Reading a nanobody interface on a VHS domain, one substitution at a time

The binder covers a mostly helical surface of a VHS domain-containing protein from Rodentolepis nana, where hydrophobic side chains lie among polar and positively charged ones. The binder is a 120-residue nanobody, with three variable loops, CDR1 to CDR3, set on a framework. Every structure and outcome here comes from a computer model, not from a laboratory measurement.

Target sequence: MEICDALGETDEGPRDAIRAIRKRLTSSAGKDHISIWYTLILIEACLKNCGRRFQAQVANRDFLHDLIKVLLPKHNPPIQLQTKILYMIKVRFPIFF

Starting binder: EVQLVESGGGLVQAGGSLRLSCAASGFTFGIVASTWYRQAPGKEREWVAAIILYGVIDYADSVKGRFTISRDNSKNTVYLQMNSLKPEDTAVYYCNVEEFTDDGWITSYWGQGTQVTVSS

Backbone model:
Amino acid sequence: MEICDALGETDEGPRDAIRAIRKRLTSSAGKDHISIWYTLILIEACLKNCGRRFQAQVANRDFLHDLIKVLLPKHNPPIQLQTKILYMIKVRFPIFF
Amino acid sequence: EVQLVESGGGLVQAGGSLRLSCAASGFTFGIVASTWYRQAPGKEREWVAAIILYGVIDYADSVKGRFTISRDNSKNTVYLQMNSLKPEDTAVYYCNVEEFTDDGWITSYWGQGTQVTVSS
Repeated sequence: MEICDALGETDEGPRDAIRAIRKRLTSSAGKDHISIWYTLILIEACLKNCGRRFQAQVANRDFLHDLIKVLLPKHNPPIQLQTKILYMIKVRFPIFF
Repeated sequence: EVQLVESGGGLVQAGGSLRLSCAASGFTFGIVASTWYRQAPGKEREWVAAIILYGVIDYADSVKGRFTISRDNSKNTVYLQMNSLKPEDTAVYYCNVEEFTDDGWITSYWGQGTQVTVSS
């Protein structure tokens, strides 16, 4: 809750948060799936509790592309992680299903 | 009923080309991944090429620059164009398709495989 409150104060907060999240996703894919799991939980918490500006950043095609790359076979993602990612995409971007 | 029909395998000389097809039917939900795997005699099955959501594509290092995966959504078919074939590409090639259901499950389907043999 405190992180979401701080993010909601300026346009720069949500953008910086998404940049950090994207970096975590790309650097951890295939290496540290636990870190990715908690990053996804953070994203969901921010989507539920933060303003429209954070939601707009998650709807960004570049962010979505980075999230999908976690699913690549070379990363050997656990099925639970795959399911969570696919569910998040289906809820936020159903047109791509 | 879900069905995957693989075709396009055969015998070819080294340096030649083959195009594999995987025609999919009977899916009720969205296909989220299509992957080609191969298994040579006495070896474990290995992934070769994948095309997943939003057209994100990747290849195993051993086939990069020689193989191309593609998808024709109007025919619900995934292709693997194999160029500059080498004897080490000899294997049974399998199509794998993943479906993500409305219930939140990932269901994986496999074709029966098509033999590719590359002679010296």

Residues are numbered sequentially along each chain, not by an antibody scheme. Each mutant changes the binder and is compared with the best design so far, initially the starting one.

Problem: The binder's Ala50, in CDR2, rests against the target's Pro73. What does Ala50Met do?

Solution: The mutant is far less likely to bind, by the model, and no reliable complex is predicted. Methionine is probably too long for the space beside the proline. Ala50 stays.

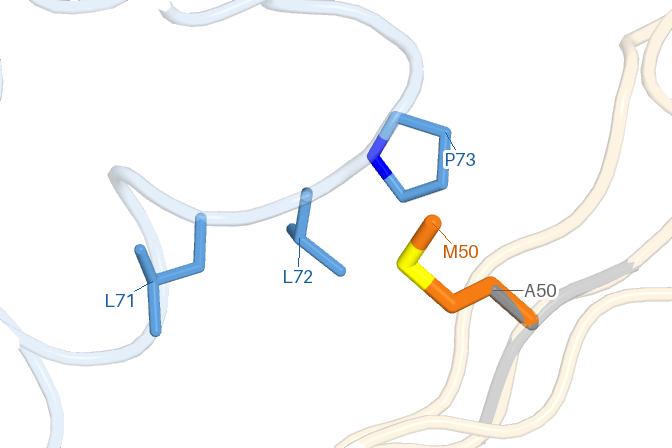
Ala50Met laid onto the earlier design's pose near target Leu71, Leu72 and Pro73, with the old side chain gray, the new one orange and target residues blue. These views use one predicted model apiece and draw its polar contacts as dashes; the discussion ignores those that don't recur across predictions.

Problem: Phe100, in the binder's CDR3, lies against target Thr83, Leu86, Tyr87, Lys90 and Phe97. How does Phe100Tyr fare?

Solution: Predicted binding is essentially unchanged, so Phe100 is kept. Tyrosine contacts only Leu86 and Phe97, which suggests that keeping an aromatic ring matters more than keeping every contact.

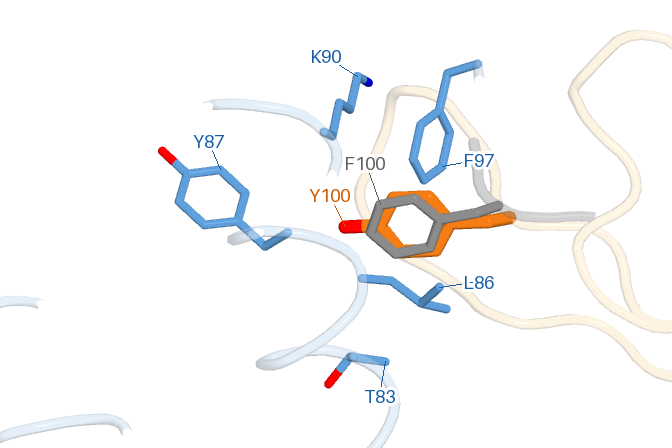
Phe100Tyr with target Thr83, Leu86, Tyr87, Lys90 and Phe97.

Problem: What happens when Ala50Gly removes the binder's methyl group next to target Pro73?

Solution: This is a much poorer predicted binder, which the model cannot place with confidence. Glycine may leave a gap and loosen the backbone. With methionine also disfavored, the site seems to fit alanine closely, and Ala50 remains.

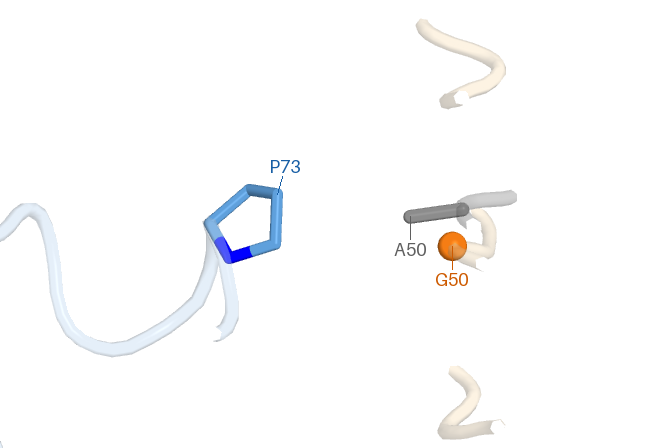
Ala50Gly beside target Pro73.

Problem: Phe100Ile replaces the ring that spans target Thr83, Leu86, Tyr87, Lys90 and Phe97. What is the effect?

Solution: By the model, binding becomes far less likely, and no dependable pose emerges. Isoleucine is hydrophobic, but it branches near the backbone and probably cannot cover the same surface. It is discarded.

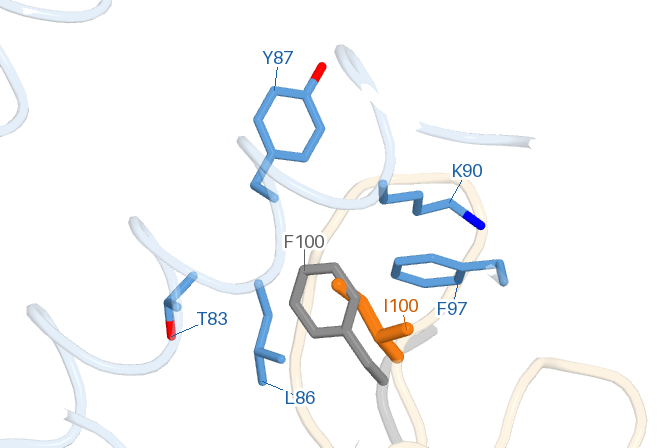
Phe100Ile with target Thr83, Leu86, Tyr87, Lys90 and Phe97.

Problem: How does Phe100Leu compare on that same target patch?

Solution: The result is a poorer predicted binder and is set aside. Leucine reaches Leu86, Lys90 and Phe97 but misses Thr83 and Tyr87. Branching farther out may let it imitate the ring in part.

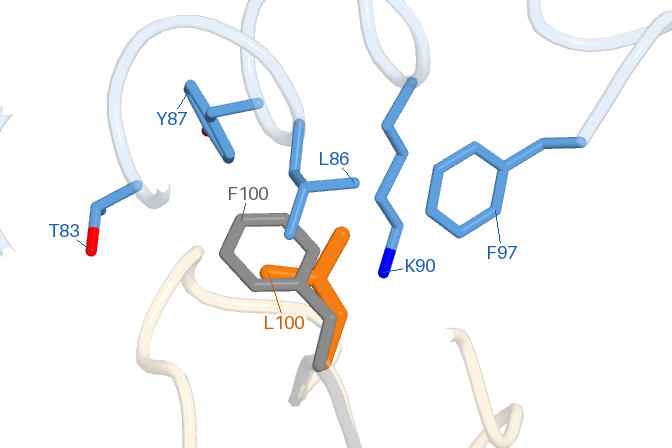
Phe100Leu with target Thr83, Leu86, Tyr87, Lys90 and Phe97.

Problem: Phe100Met puts a flexible chain where the ring meets this patch. What follows?

Solution: The model finds this mutant less likely to bind, so Phe100 stays. Methionine touches target Leu86, Tyr87 and Lys90 but loses Thr83 and Phe97. Length apparently does not replace a broad, rigid face.

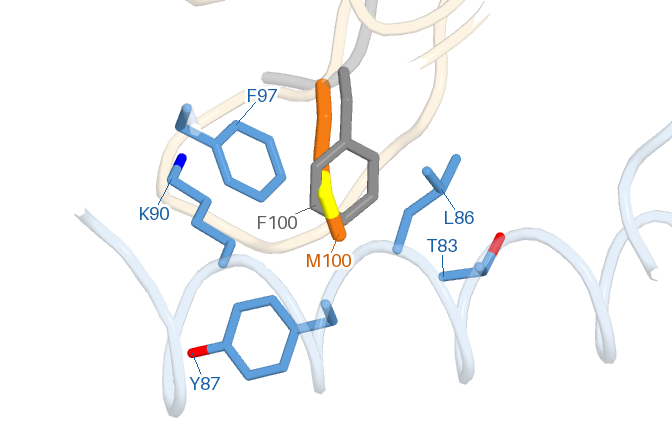
Phe100Met with target Thr83, Leu86, Tyr87, Lys90 and Phe97.

Problem: The binder's Val56, in CDR2, contacts target His65, Ile68 and Leu72. What does Val56Pro do?

Solution: It makes a poorer predicted binder and is not kept. Proline retains His65 and Ile68 but trades Leu72 for Lys69. The lost hydrophobic contact or proline's constrained backbone could be responsible.

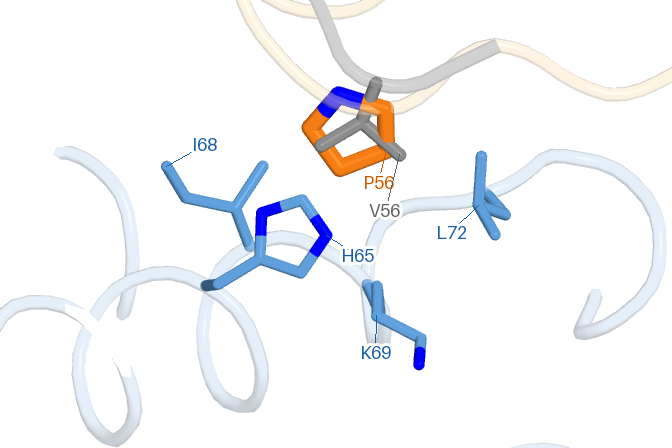
Val56Pro with target His65, Ile68, Lys69 and Leu72.

Problem: In CDR1, the binder's Val32 sits against target Leu86. How does Val32Leu fare?

Solution: The mutant is much less likely to bind, by the model, and its placement is uncertain. Even one extra carbon may crowd this spot. Val32 is retained.

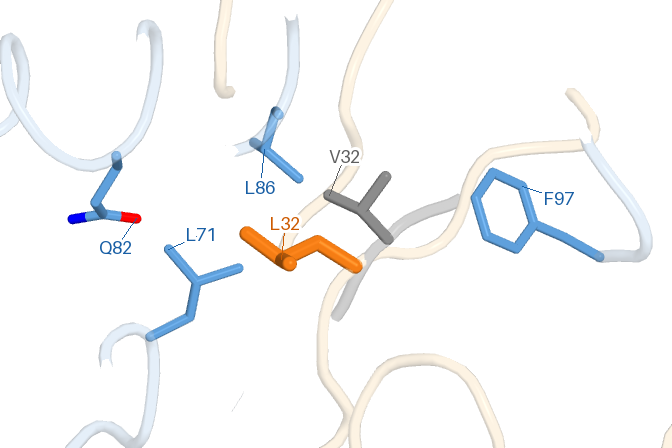
Val32Leu near target Leu71, Gln82, Leu86 and Phe97.

Problem: Gly104, in the binder's CDR3, only grazes target Thr83. What is the effect of Gly104Asn?

Solution: The mutant is a better predicted binder and becomes the best design so far. Asn104 lies against target Tyr87 and hydrogen-bonds to Lys90. These gains seem to outweigh the loss of binder Asp102's salt bridge to Lys90 and of binder Ile106's contact with Thr83.

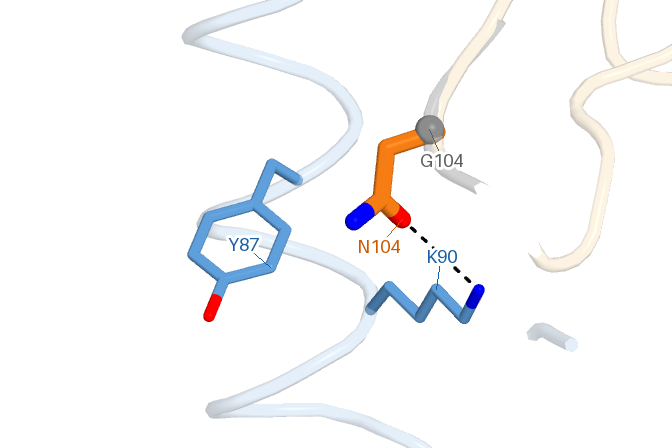
Gly104Asn with target Tyr87 and Lys90.

Problem: With Asn104 present, the binder's Phe100 still touches target Thr83, Leu86, Tyr87, Lys90 and Phe97. What does Phe100Leu do here?

Solution: The model rates it far less likely to bind, and Phe100 stays. Leucine again reaches only Leu86, Lys90 and Phe97, while binder Ile106 regains Thr83. The contacts do not explain why the penalty is larger this time.

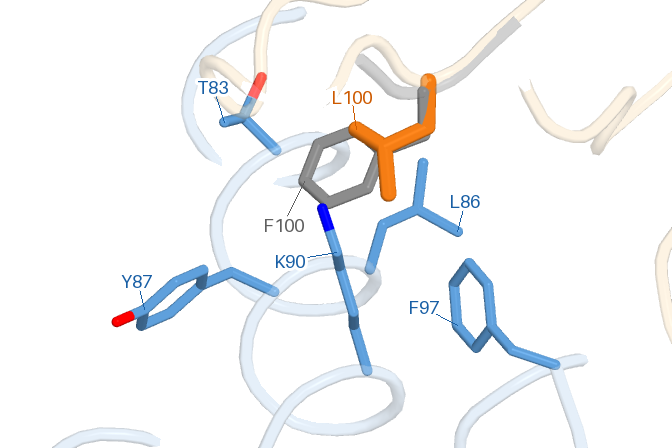
Phe100Leu with target Thr83, Leu86, Tyr87, Lys90 and Phe97.

Problem: The binder's Ile106, in CDR3, nestles against target Ile79, Gln82 and Leu86. What comes of Ile106Glu?

Solution: A far poorer predicted binder results, with no trustworthy complex. Burying a carboxylate against isoleucine and leucine probably costs it water without supplying an opposite charge. Ile106 is kept.

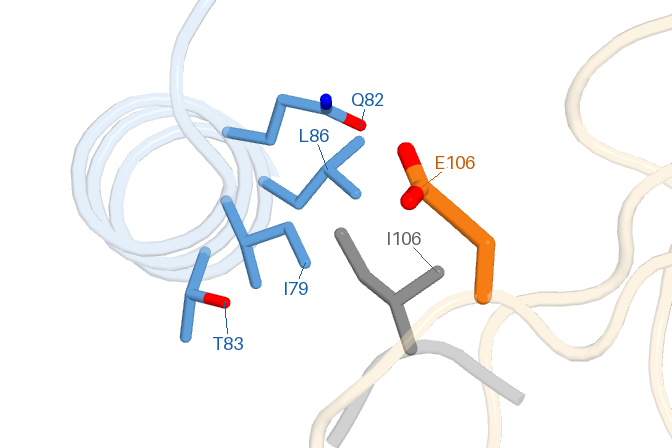
Ile106Glu with target Ile79, Gln82, Thr83 and Leu86.

Problem: How does Phe100Val fare where the ring covers target Thr83, Leu86, Tyr87, Lys90 and Phe97?

Solution: Binding is much less likely, by the model, which settles on no convincing pose. Like isoleucine, valine branches early and presumably falls short of the patch. It is dropped.

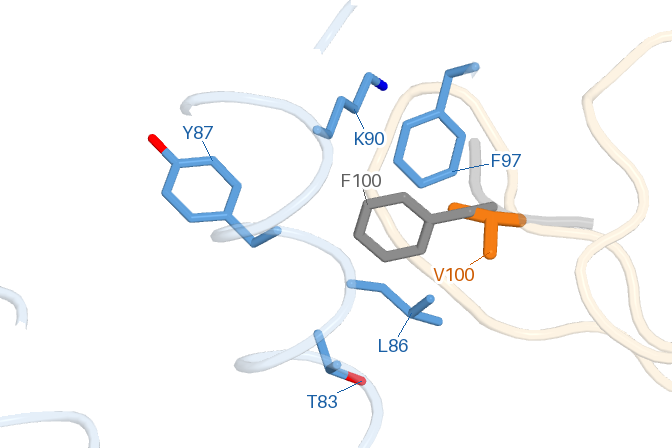
Phe100Val with target Thr83, Leu86, Tyr87, Lys90 and Phe97.

Problem: Ile52, in the binder's CDR2, contacts target Ile68, Leu71 and Leu72. What does Ile52Leu do?

Solution: The mutant is more likely to bind, by the model, and is carried forward alongside Asn104. Leucine touches the same residues, but its neighbors change. Binder Tyr54 gains contacts with target Leu64 and Ile89 and a backbone hydrogen bond to His65, while binder Leu53 leaves Ile89. Moving the branch point may let the loop seat better.

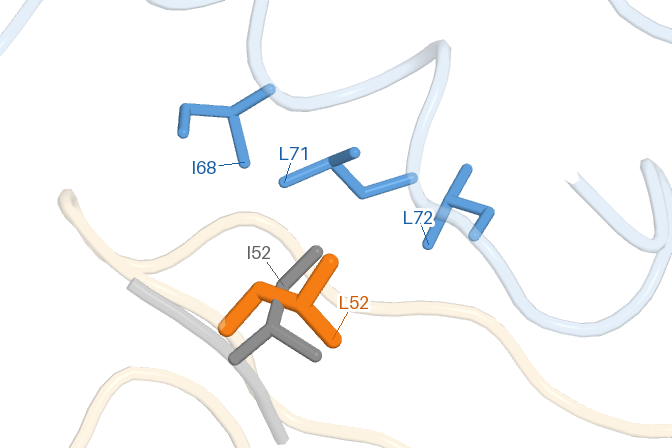
Ile52Leu with target Ile68, Leu71 and Leu72.

Problem: The binder's Tyr54, in CDR2, now touches target Leu64, His65, Ile68, Ile89 and Phe96. Its backbone hydrogen-bonds to Arg61 and His65, and its hydroxyl to the backbone of Phe96. How does Tyr54Phe fare?

Solution: This better predicted binder takes over as the best design so far. Phe54 keeps Leu64, Ile68, Ile89, Phe96 and the His65 hydrogen bond, and binder Ile106 regains Thr83. Although the other hydrogen bonds and the packing against His65 disappear, so hydrophobic a pocket probably prefers a ring with no hydroxyl to bury.

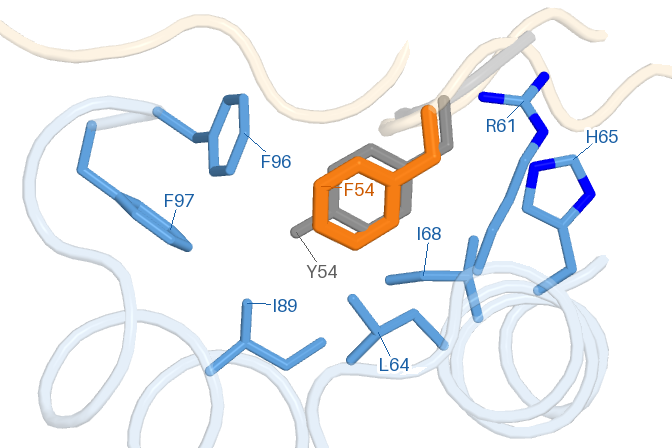
Tyr54Phe with target Arg61, Leu64, His65, Ile68, Ile89 and Phe96.

Problem: Phe54Val replaces the binder's ring among target Leu64, Ile68, Ile89 and Phe96. What follows?

Solution: The model makes it less likely to bind, so Phe54 stays. Valine touches His65, Ile68 and Phe96, and the backbone hydrogen bond switches from His65 to Arg61. Leu64 and Ile89 are lost, suggesting an underfilled pocket, and binder Ile106 slips off Thr83.

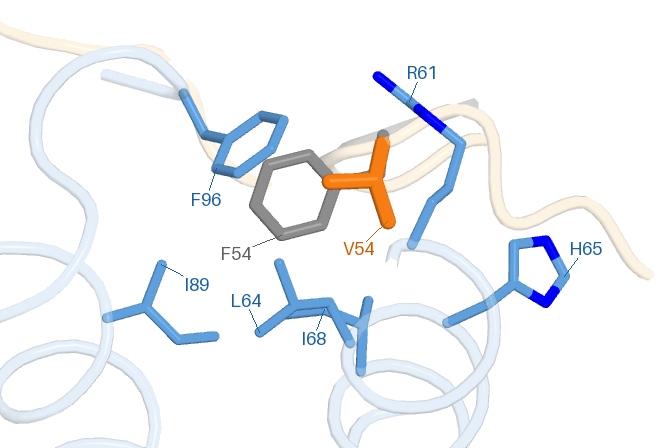
Phe54Val with target Arg61, Leu64, His65, Ile68, Ile89 and Phe96.

Problem: The binder's Asp58, in CDR2, touches target Leu72 and Lys74 and forms a salt bridge with the lysine. What does Asp58Ser do?

Solution: The mutant is a much poorer predicted binder and is discarded. Serine keeps only Leu72, so the charge pairing with Lys74 appears to be an important anchor.

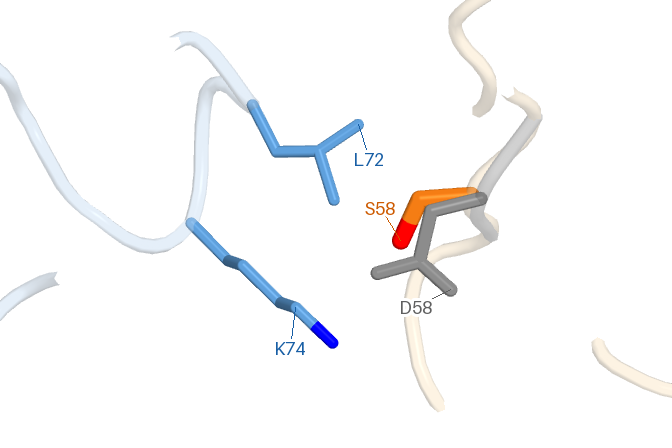
Asp58Ser with target Leu72 and Lys74.

Problem: Leu53, in the binder's CDR2, lies against target Ile68 and Phe97. What is the effect of Leu53Asp?

Solution: By the model, the mutant is far less likely to bind, and no credible pose is found. A negative charge probably suits these hydrophobic neighbors badly. Leu53 remains.

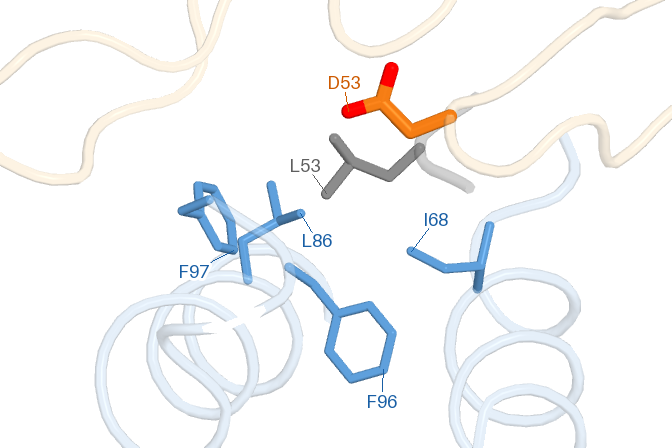
Leu53Asp near target Ile68, Leu86, Phe96 and Phe97.

Problem: The binder's Thr35, in CDR1, just brushes target Pro73. How does Thr35Ala fare?

Solution: It is about as likely to bind, by the model, and is not adopted. Alanine makes no lasting target contact, and binder Ile106 loses Thr83. Threonine seems to contribute little here.

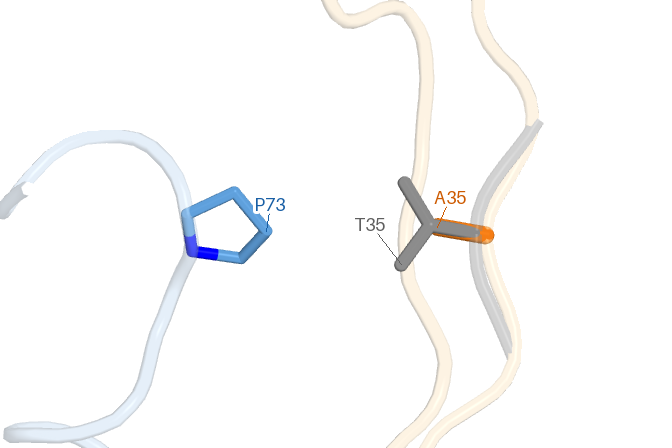
Thr35Ala near target Pro73.

Problem: Asp102, in the binder's CDR3, now has only glancing contact with target Lys90. What does the charge reversal Asp102Arg do?

Solution: Predicted binding hardly moves, and Asp102 stays. Arginine likewise only skims Lys90, and binder Ile106 loses Thr83. With the salt bridge already gone, charge here probably matters little.

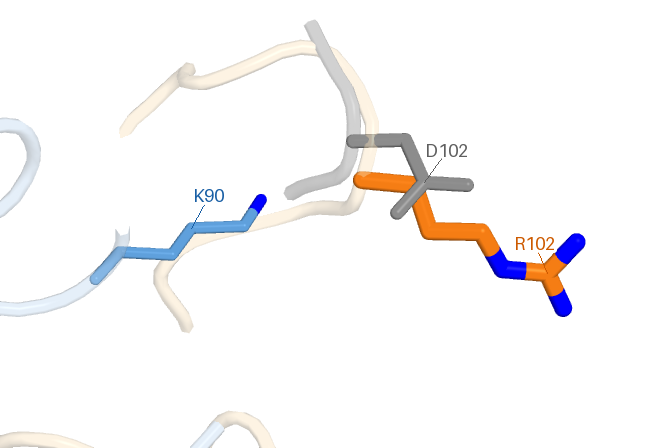
Asp102Arg near target Lys90.

The best design overall carries Ile52Leu, Tyr54Phe and Gly104Asn. It is a far better predicted binder than the starting design, and its interface is modelled with confidence.

Final binder: EVQLVESGGGLVQAGGSLRLSCAASGFTFGIVASTWYRQAPGKEREWVAAILLFGVIDYADSVKGRFTISRDNSKNTVYLQMNSLKPEDTAVYYCNVEEFTDDNWITSYWGQGTQVTVSS

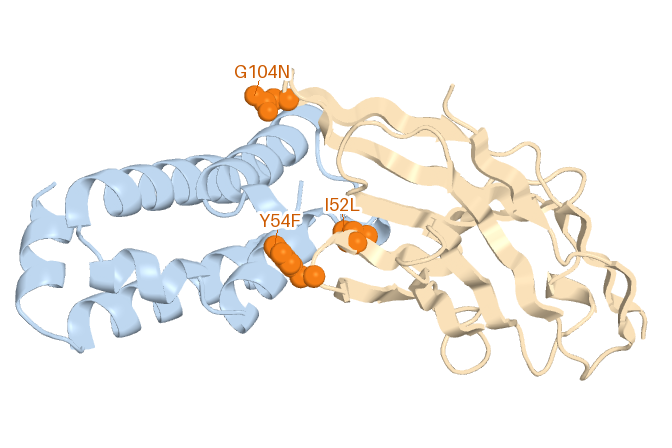
The final complex, with the target pale blue, the binder pale orange and the side chains that differ from the start as orange spheres.

Against this target, the predictions favor well-fitted hydrophobic side chains supported by a few polar anchors. Binder position 100 wants an aromatic ring over target Leu86 and Phe97, and position 54 prefers phenylalanine among Leu64, Ile68, Ile89 and Phe96. Leucine at 52 and 53 and valine at 56 suit the surface around Ile68, while isoleucine at 106 suits Ile79 and Leu86. Aspartate at 58 pairs with target Lys74, and asparagine at 104 hydrogen-bonds to Lys90. Alanine at 50 and valine at 32 appear to fit tight spaces, whereas positions 35 and 102 tolerate the substitutions tried.

The predictions argue against replacing either ring with an aliphatic side chain, putting acidic residues at 53 or 106, removing the charge at 58, placing proline at 56, enlarging 32, or making 50 either larger or smaller.